# Fitting a minibinder to a surface of mixed chemistry

A surface that mixes oily side chains, charges and exposed backbone poses an awkward problem: a binder must cover the hydrophobic parts without leaving buried polar groups short of partners. Here a 78-residue minibinder faces such a site on a DUF6197 family protein from Mycobacterium marinum.

The target sequence: MSENTAADVLQALSLAREFLGRQPELPKGEAFKWINHWPCLCIVAAITAVSPTSRIRDGALDATRRALPRRFSRIEDYNDQATISEARELLQRAKDHALAVRVA

The starting binder: NKKLVKEIKKLLKALIKAASKKNKKLSKAEREDAVDDAKWKLEIVEFAEKPEEAEPEWYELMRKIVKVILKQLKKLKK

Computed backbone of the complex, before any changes:
């Protein structure tokens, strides 16, 4: 992954984490749900919404998938059991993974 | 809220245009994906207006996000 691409992936993960942190709940079983006048997104949808290209989106999703607890292979499965706080921590770990790849 | 929403829609339409333009970094398929993603974002904003408007803070956050994305796509033109 190029240095420019890695920086853009980190930015996408940061924006997704910020977006999720402002919403009251994490939608379960769907990408999008209205909750108390807030259009809430699931983890995958939030990453998609903040990504400028499919390359950046896929890089951010890959980093997030690598940050999943070992019992989960899919982000969507984790999403449906996670709180907003847990989703934010997942995205922070994803940023840490993306930084490690850039350094290496 | 109406002025902010109009500004966001204008930015998203500019984003669709920027995503569609040929450049050295993105293939035709990647540009098509970026256009589809931008249109999806516009659909979300339009959906957020119904049946009633989303919180002003939601629109402010969306505007910030779209401006960042637009800046990133404009860098690809150099």
């Amino acid at each position: 992954m190029s240095e420019n691409t890695a920086a853009d992936v980190l930015q996408a993960l940061s924006l997704a984490r910020e977006f999720l942190g402002r919403q009251p709940e994490l939608p379960k079983g769907e990408a999008f749900k209205w909750i108390n006048h807030w259009p809430c997104l699931c983890i995958v949808a939030a990453i998609t919404a903040v990504s400028p290209t499919s390359r950046i989106r896929d890089g951010a999703l890959d980093a997030t998938r690598r940050a999943l607890p070992r019992r989960f292979s899919r982000i969507e499965d984790y999403n449906d059991q996670a709180t907003i706080s847990e989703a934010r921590e997942l995205l922070q770990r994803a940023k840490d993974h993306a930084l490690a790849v850039r350094v290496a | 809220n109406k002025k902010l929403v109009k500004e966001i829609k204008k930015l998203l339409k500019a984003l669709i245009k920027a995503a569609s333009k040929k450049n050295k970094k993105l293939s035709k398929a990647e540009r098509e994906d970026a256009v589809d993603d931008a249109k999806w974002k516009l659909e979300i904003v339009e959906f957020a207006e119904k049946p009633e408007e989303a919180e002003p803070e939601w629109y402010e956050l969306m505007r910030k996000i779209v401006k960042v994305i637009l800046k990133q796509l404009k860098k690809l033109k150099k």

Every structure and outcome here is computed, with nothing measured in a lab. Each variant is built on and compared with the best design so far, called the baseline. Residues belong to the binder unless marked as the target's.

## The connecting loop and its flanking helices

Suppose D33I and A48P enter the binder together: what happens to binding? It is predicted to weaken sharply. In the baseline's second helix, D33 rests against target S54 and A48 grazes target W34 and P39. The variant cannot be placed reliably on the target. Proline may disrupt the helix, but neither change is tested alone.

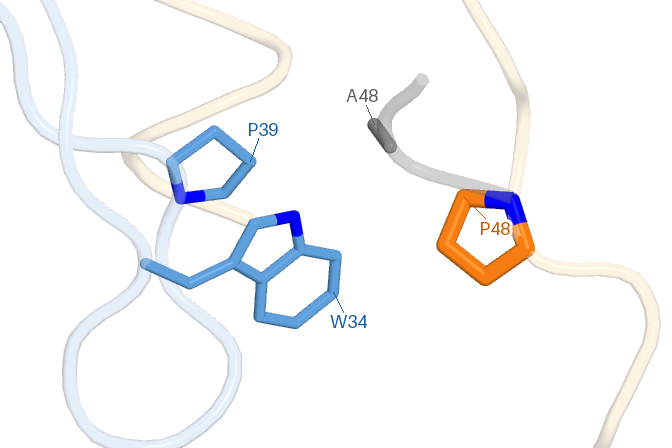
A48P overlaid on the earlier pose near target W34 and P39, with the old side chain gray, the new one orange and target residues blue. In every panel, a dashed line is a polar contact in that particular model; the text follows the consensus of the predictions, so the two can differ.

Is W58F an upgrade over the baseline? No, it is predicted to be a sideways move. In the third helix, phenylalanine keeps tryptophan's contacts with target F19, W38 and P39 but loses its hydrogen bond to the P39 backbone. The ring seems to matter more than that bond.

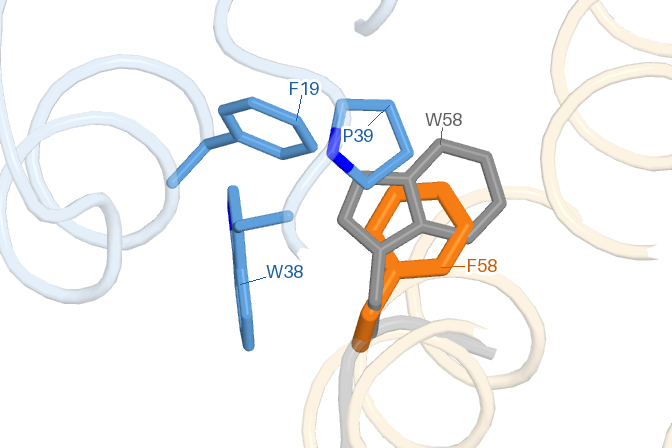
W58F beside target F19, W38 and P39.

Should E55P count as a gain in binding? Yes, a gain is predicted, and it becomes the baseline. This loop residue gives up its backbone hydrogen bond and packing with target H37 but still touches target W38. Meanwhile, K41 gains hydrogen bonds to the backbone of target T48 and S51, and the K50 backbone bonds to target W34. Proline's rigidity may reshape the loop favorably.

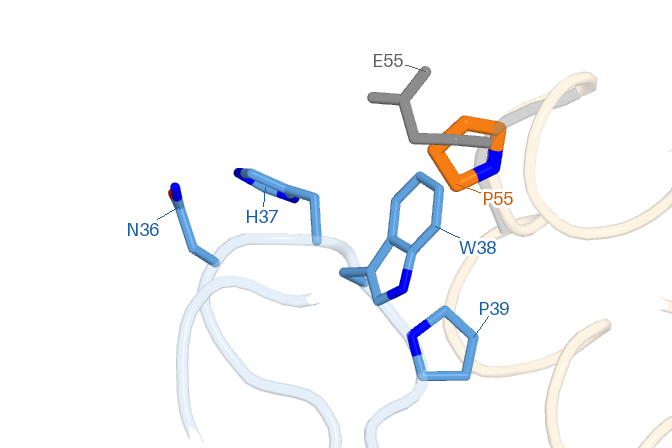
E55P with target N36, H37, W38 and P39.

What happens to binding if V68I is introduced? Probably very little, and the baseline stays. Both side chains reach from the third helix to target Q11 and L15, so the extra carbon finds no new partner.

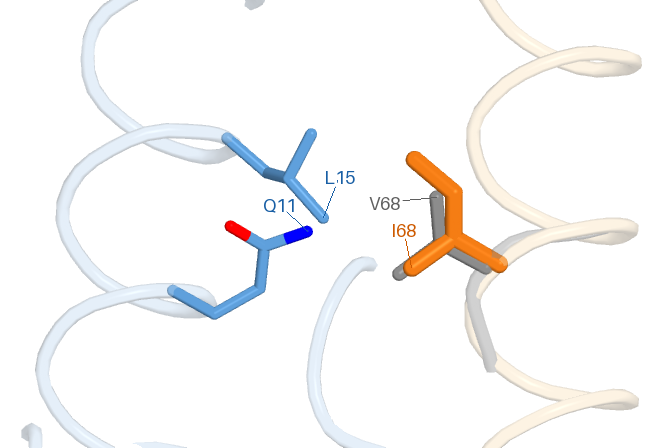
V68I next to target Q11 and L15.

Does P51G improve on the baseline? Yes, it is a predicted upgrade and is carried forward. Proline lies against target W34, whereas glycine only brushes it. A54 now meets that tryptophan, although K50 loses its bond to it and E52 its packing against target H37. A more flexible backbone may let the loop settle differently.

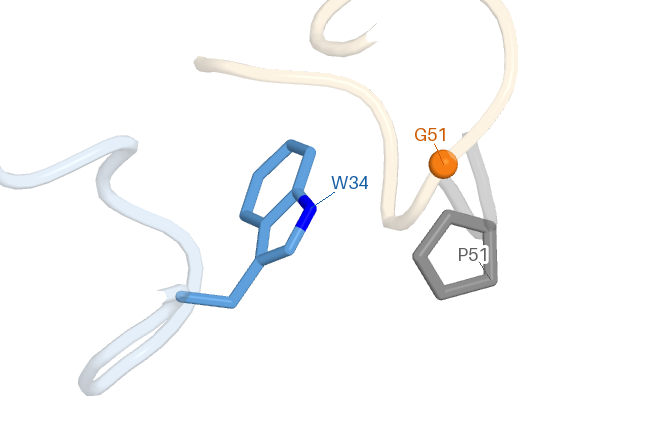
P51G beside target W34.

## Side chains along the binding face

Is D37N a gain-of-binding variant? No, it is predicted to lose binding. In the second helix, aspartate forms a salt bridge with target R57, while neutral asparagine bonds to the backbone of target T48. That appears to be a poor trade for the charge pair.

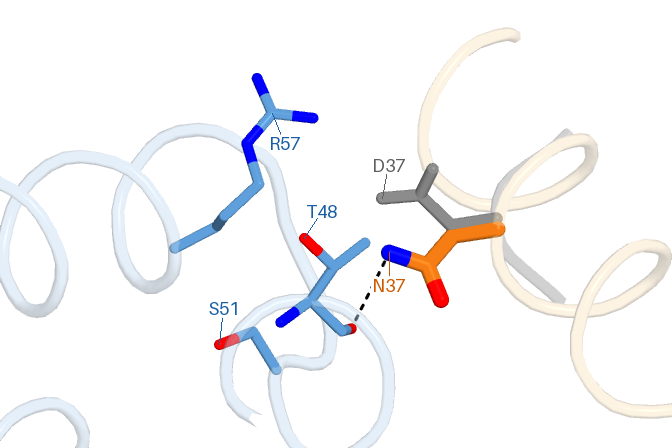
D37N among target T48, S51 and R57.

Suppose A48N and A54I come in together: how does binding respond? It is expected to weaken. N48 loses alanine's faint contact with target W34 and P39, while I54, in the loop, still touches both. Further away, the bridge from D37 to target R57 disappears. Larger side chains may disturb the fit, though either change could be responsible.

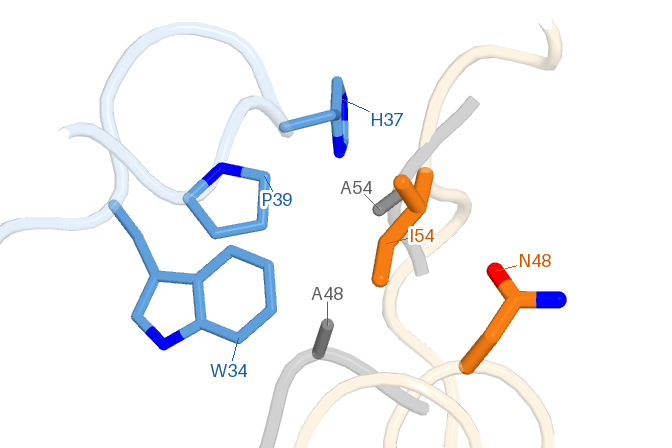
A54I and A48N with target W34, H37 and P39.

Is A54L with K64Q an upgrade? No, it is a large predicted downgrade. L54 keeps target W34 but loses P39, and Q64 forfeits the third helix's salt bridge with target E18. The binder shifts, and K25, L26 and E30 lose their contacts at target T53 and R55. The effects of added bulk and lost charge cannot be separated here.

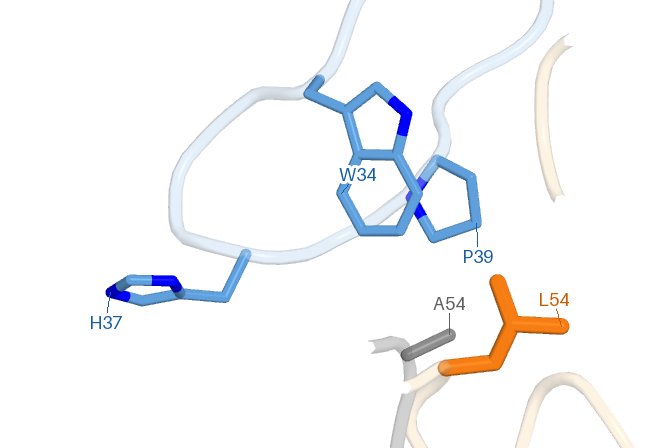
A54L near target W34, H37 and P39.

Should W40E count as a gain? No, modelled binding falls. Tryptophan in the second helix covers target A45, T48 and A49, while glutamate makes no lasting contact. These small, uncharged residues plausibly suit a broad ring better than a carboxylate, which prefers water.

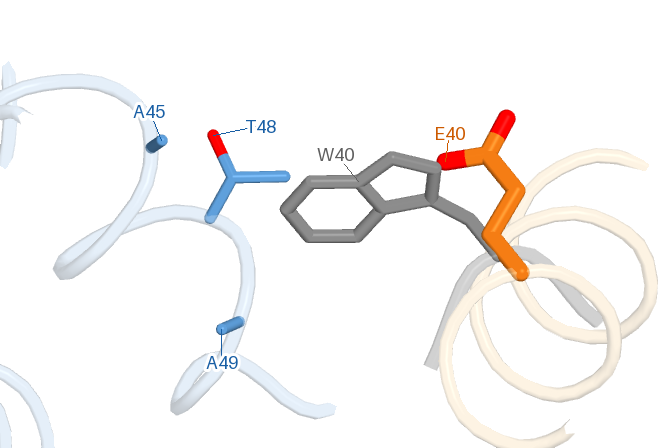
W40E facing target A45, T48 and A49.

What if D37F and P55F are introduced together? Binding is predicted to improve, and both join the baseline. F37 exchanges the salt bridge for packing along target S51, P52, T53, S54 and R57, while nearby D33 gains hydrogen bonds to target S54. F55 touches target H37 and W38 and restores the backbone bond with H37, plausibly because it has the amide hydrogen that proline lacks. Either change, or both, may supply the gain.

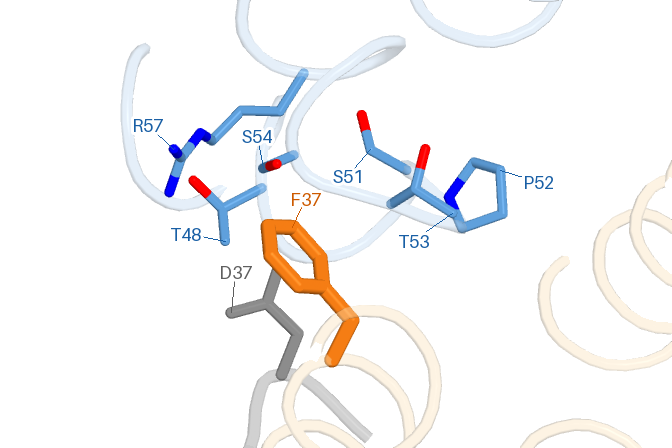
D37F with target T48, S51, P52, T53, S54 and R57.

## Around the target's aromatic residues

Does K41I with W58F beat the baseline? No, predicted binding is far worse, and no reliable bound arrangement emerges. Isoleucine cannot make the hydrogen bond that K41, in the second helix, donates to the backbone of target S51. W58F also removes a donor, to target P39, but is tolerated alone in the starting design. Suspicion therefore falls on K41I, without proof.

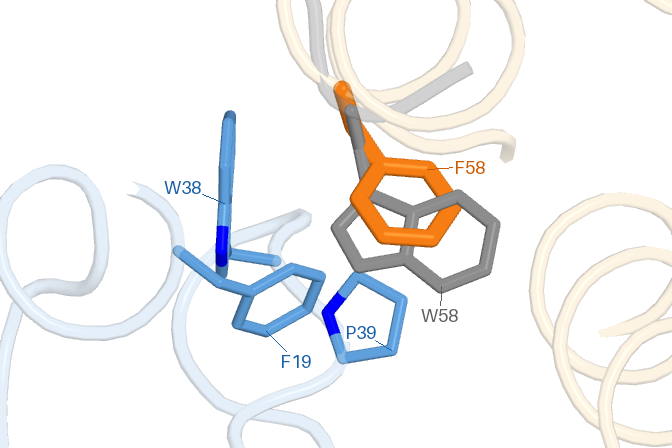
W58F alongside target F19, W38 and P39.

Do N1G and L61Q make a gain-of-binding pair? No, the prediction is a loss. Position 1 has no stable contact either way. In the third helix, L61 nestles against target E18, F19 and R22, whereas glutamine keeps only F19, adding a bond to its backbone. Lost hydrophobic packing is the likelier cause.

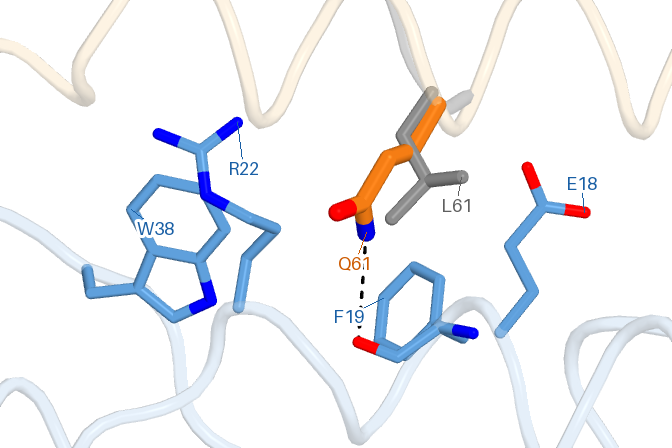
L61Q among target E18, F19, R22 and W38.

Suppose F37N is paired with W58F: what happens? Predicted binding hardly moves, and the baseline stays. N37 replaces ring packing with hydrogen bonds to the backbone of target T48 and S51, while D33 trades target S54 for a salt bridge with target R57. F58 again keeps its packing but loses its hydrogen bond. The new bridge may compensate, which could explain why asparagine is tolerated here but not in D37N.

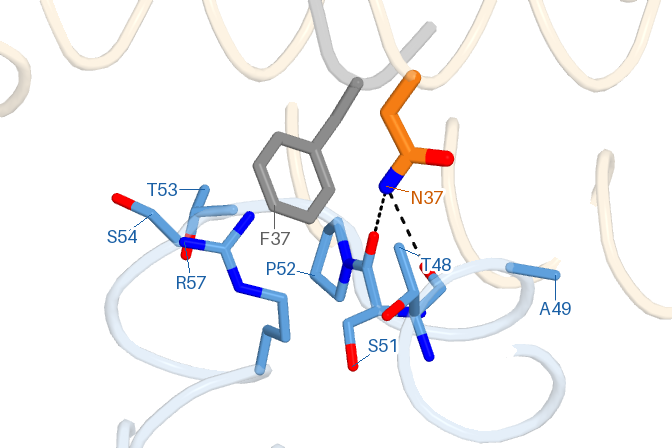
F37N with target T48, A49, S51, P52, T53, S54 and R57.

Is E52I an upgrade? No, it is a steep predicted downgrade. This loop glutamate leans on target W34, and its backbone bonds to target H37. Isoleucine holds neither contact, and E53 and F55 also lose their backbone bonds to that histidine. The change seems to unseat much of the loop.

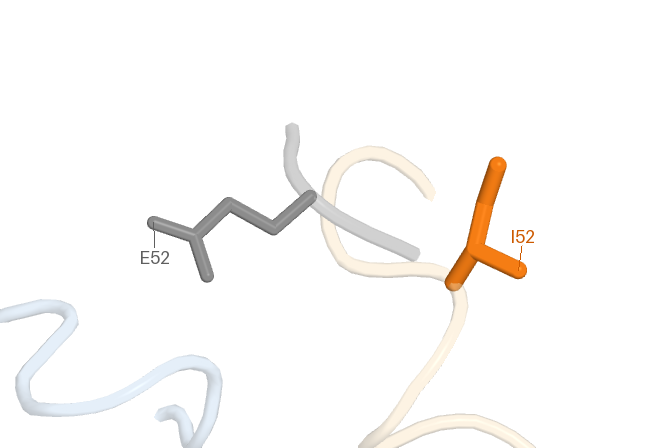
E52I with the old binder overlaid on the new pose and no target residue near enough to draw.

Should L61Q alone count as a gain? No, computed binding drops, so N1G is not needed to explain the earlier loss. Glutamine touches target F19 and R22 and bonds to the F19 backbone, but loses leucine's contact with target E18. A polar amide seems less suited to this aromatic ring and the carbon stretches of its neighbors.

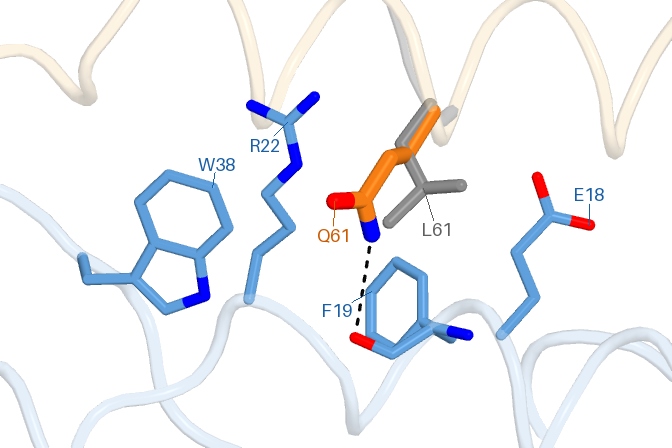
L61Q beside target E18, F19, R22 and W38.

What happens when F37N and L61Q are combined? Binding is expected to weaken greatly. N37 swaps ring packing for a bond to the backbone of target T48, and Q61 touches target F19 and W38 but leaves E18 and R22. D33 loses its bonds to target S54, this time with no replacement salt bridge. F37N thus appears costly when position 61 is also weakened.

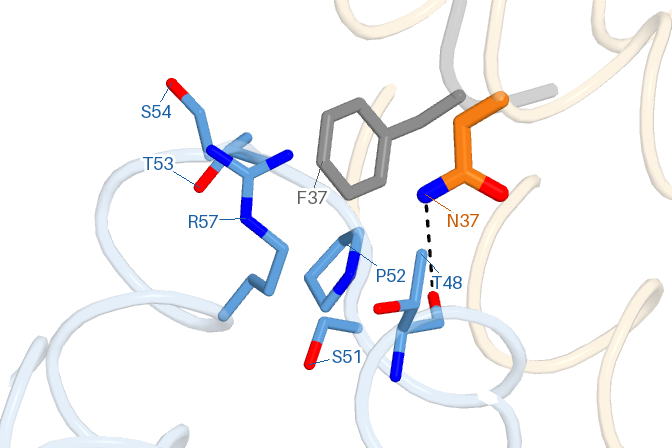
F37N near target T48, S51, P52, T53, S54 and R57.

Does M62L improve on the baseline? No, it is a large predicted step down. Methionine in the third helix only skims target F19, and leucine has no persistent contact. Elsewhere, hydrogen bonds from D33, K41 and E52 are lost. The local contacts do not explain so large an effect.

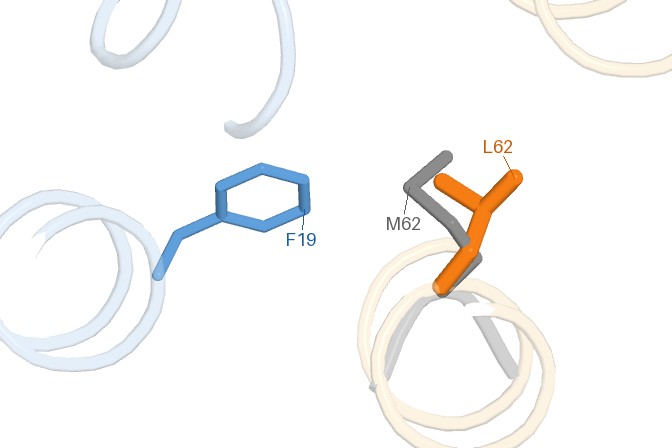
M62L next to target F19.

## The interface as a whole

The best design carries D37F, P51G and E55F, the last by way of proline. It is predicted to bind far better than the start, with a confidently modelled interface.

Its sequence: NKKLVKEIKKLLKALIKAASKKNKKLSKAEREDAVDFAKWKLEIVEFAEKGEEAFPEWYELMRKIVKVILKQLKKLKK

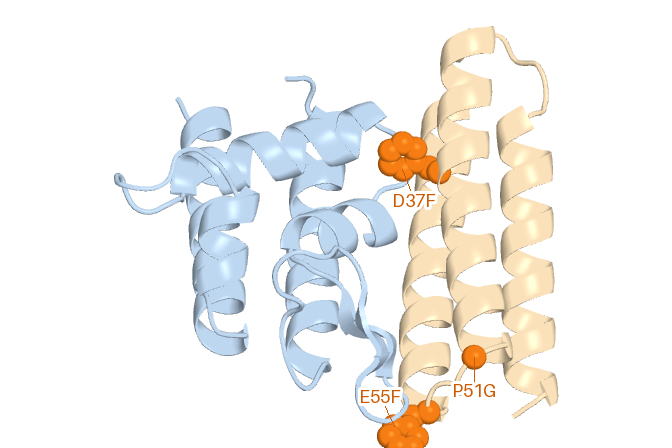
The final complex, with the target pale blue, the binder pale orange and the side chains that differ from the start as orange spheres.

The predictions favor hydrophobic side chains along both contacting helices: tryptophan at 40 over target T48 and A49, leucine at 61 against target F19, and an aromatic ring at 58 beside target W38 and P39. Valine and isoleucine serve equally at 68. Phenylalanines at 37 and 55 are favored as a pair, although position 37 can be polar in some settings.

In the loop, the predictions favor glycine at 51 and glutamate at 52, with the final design's backbone bonding to target H37. They also support keeping alanine at 48 and 54, and lysine at 41 and 64 for the target's S51 backbone and E18 charge, though that evidence comes only from paired changes.

The changes to avoid, by these predictions, are polar replacements at 40 and 61, isoleucine at 52, and leucine for methionine at 62, however conservative that swap looks.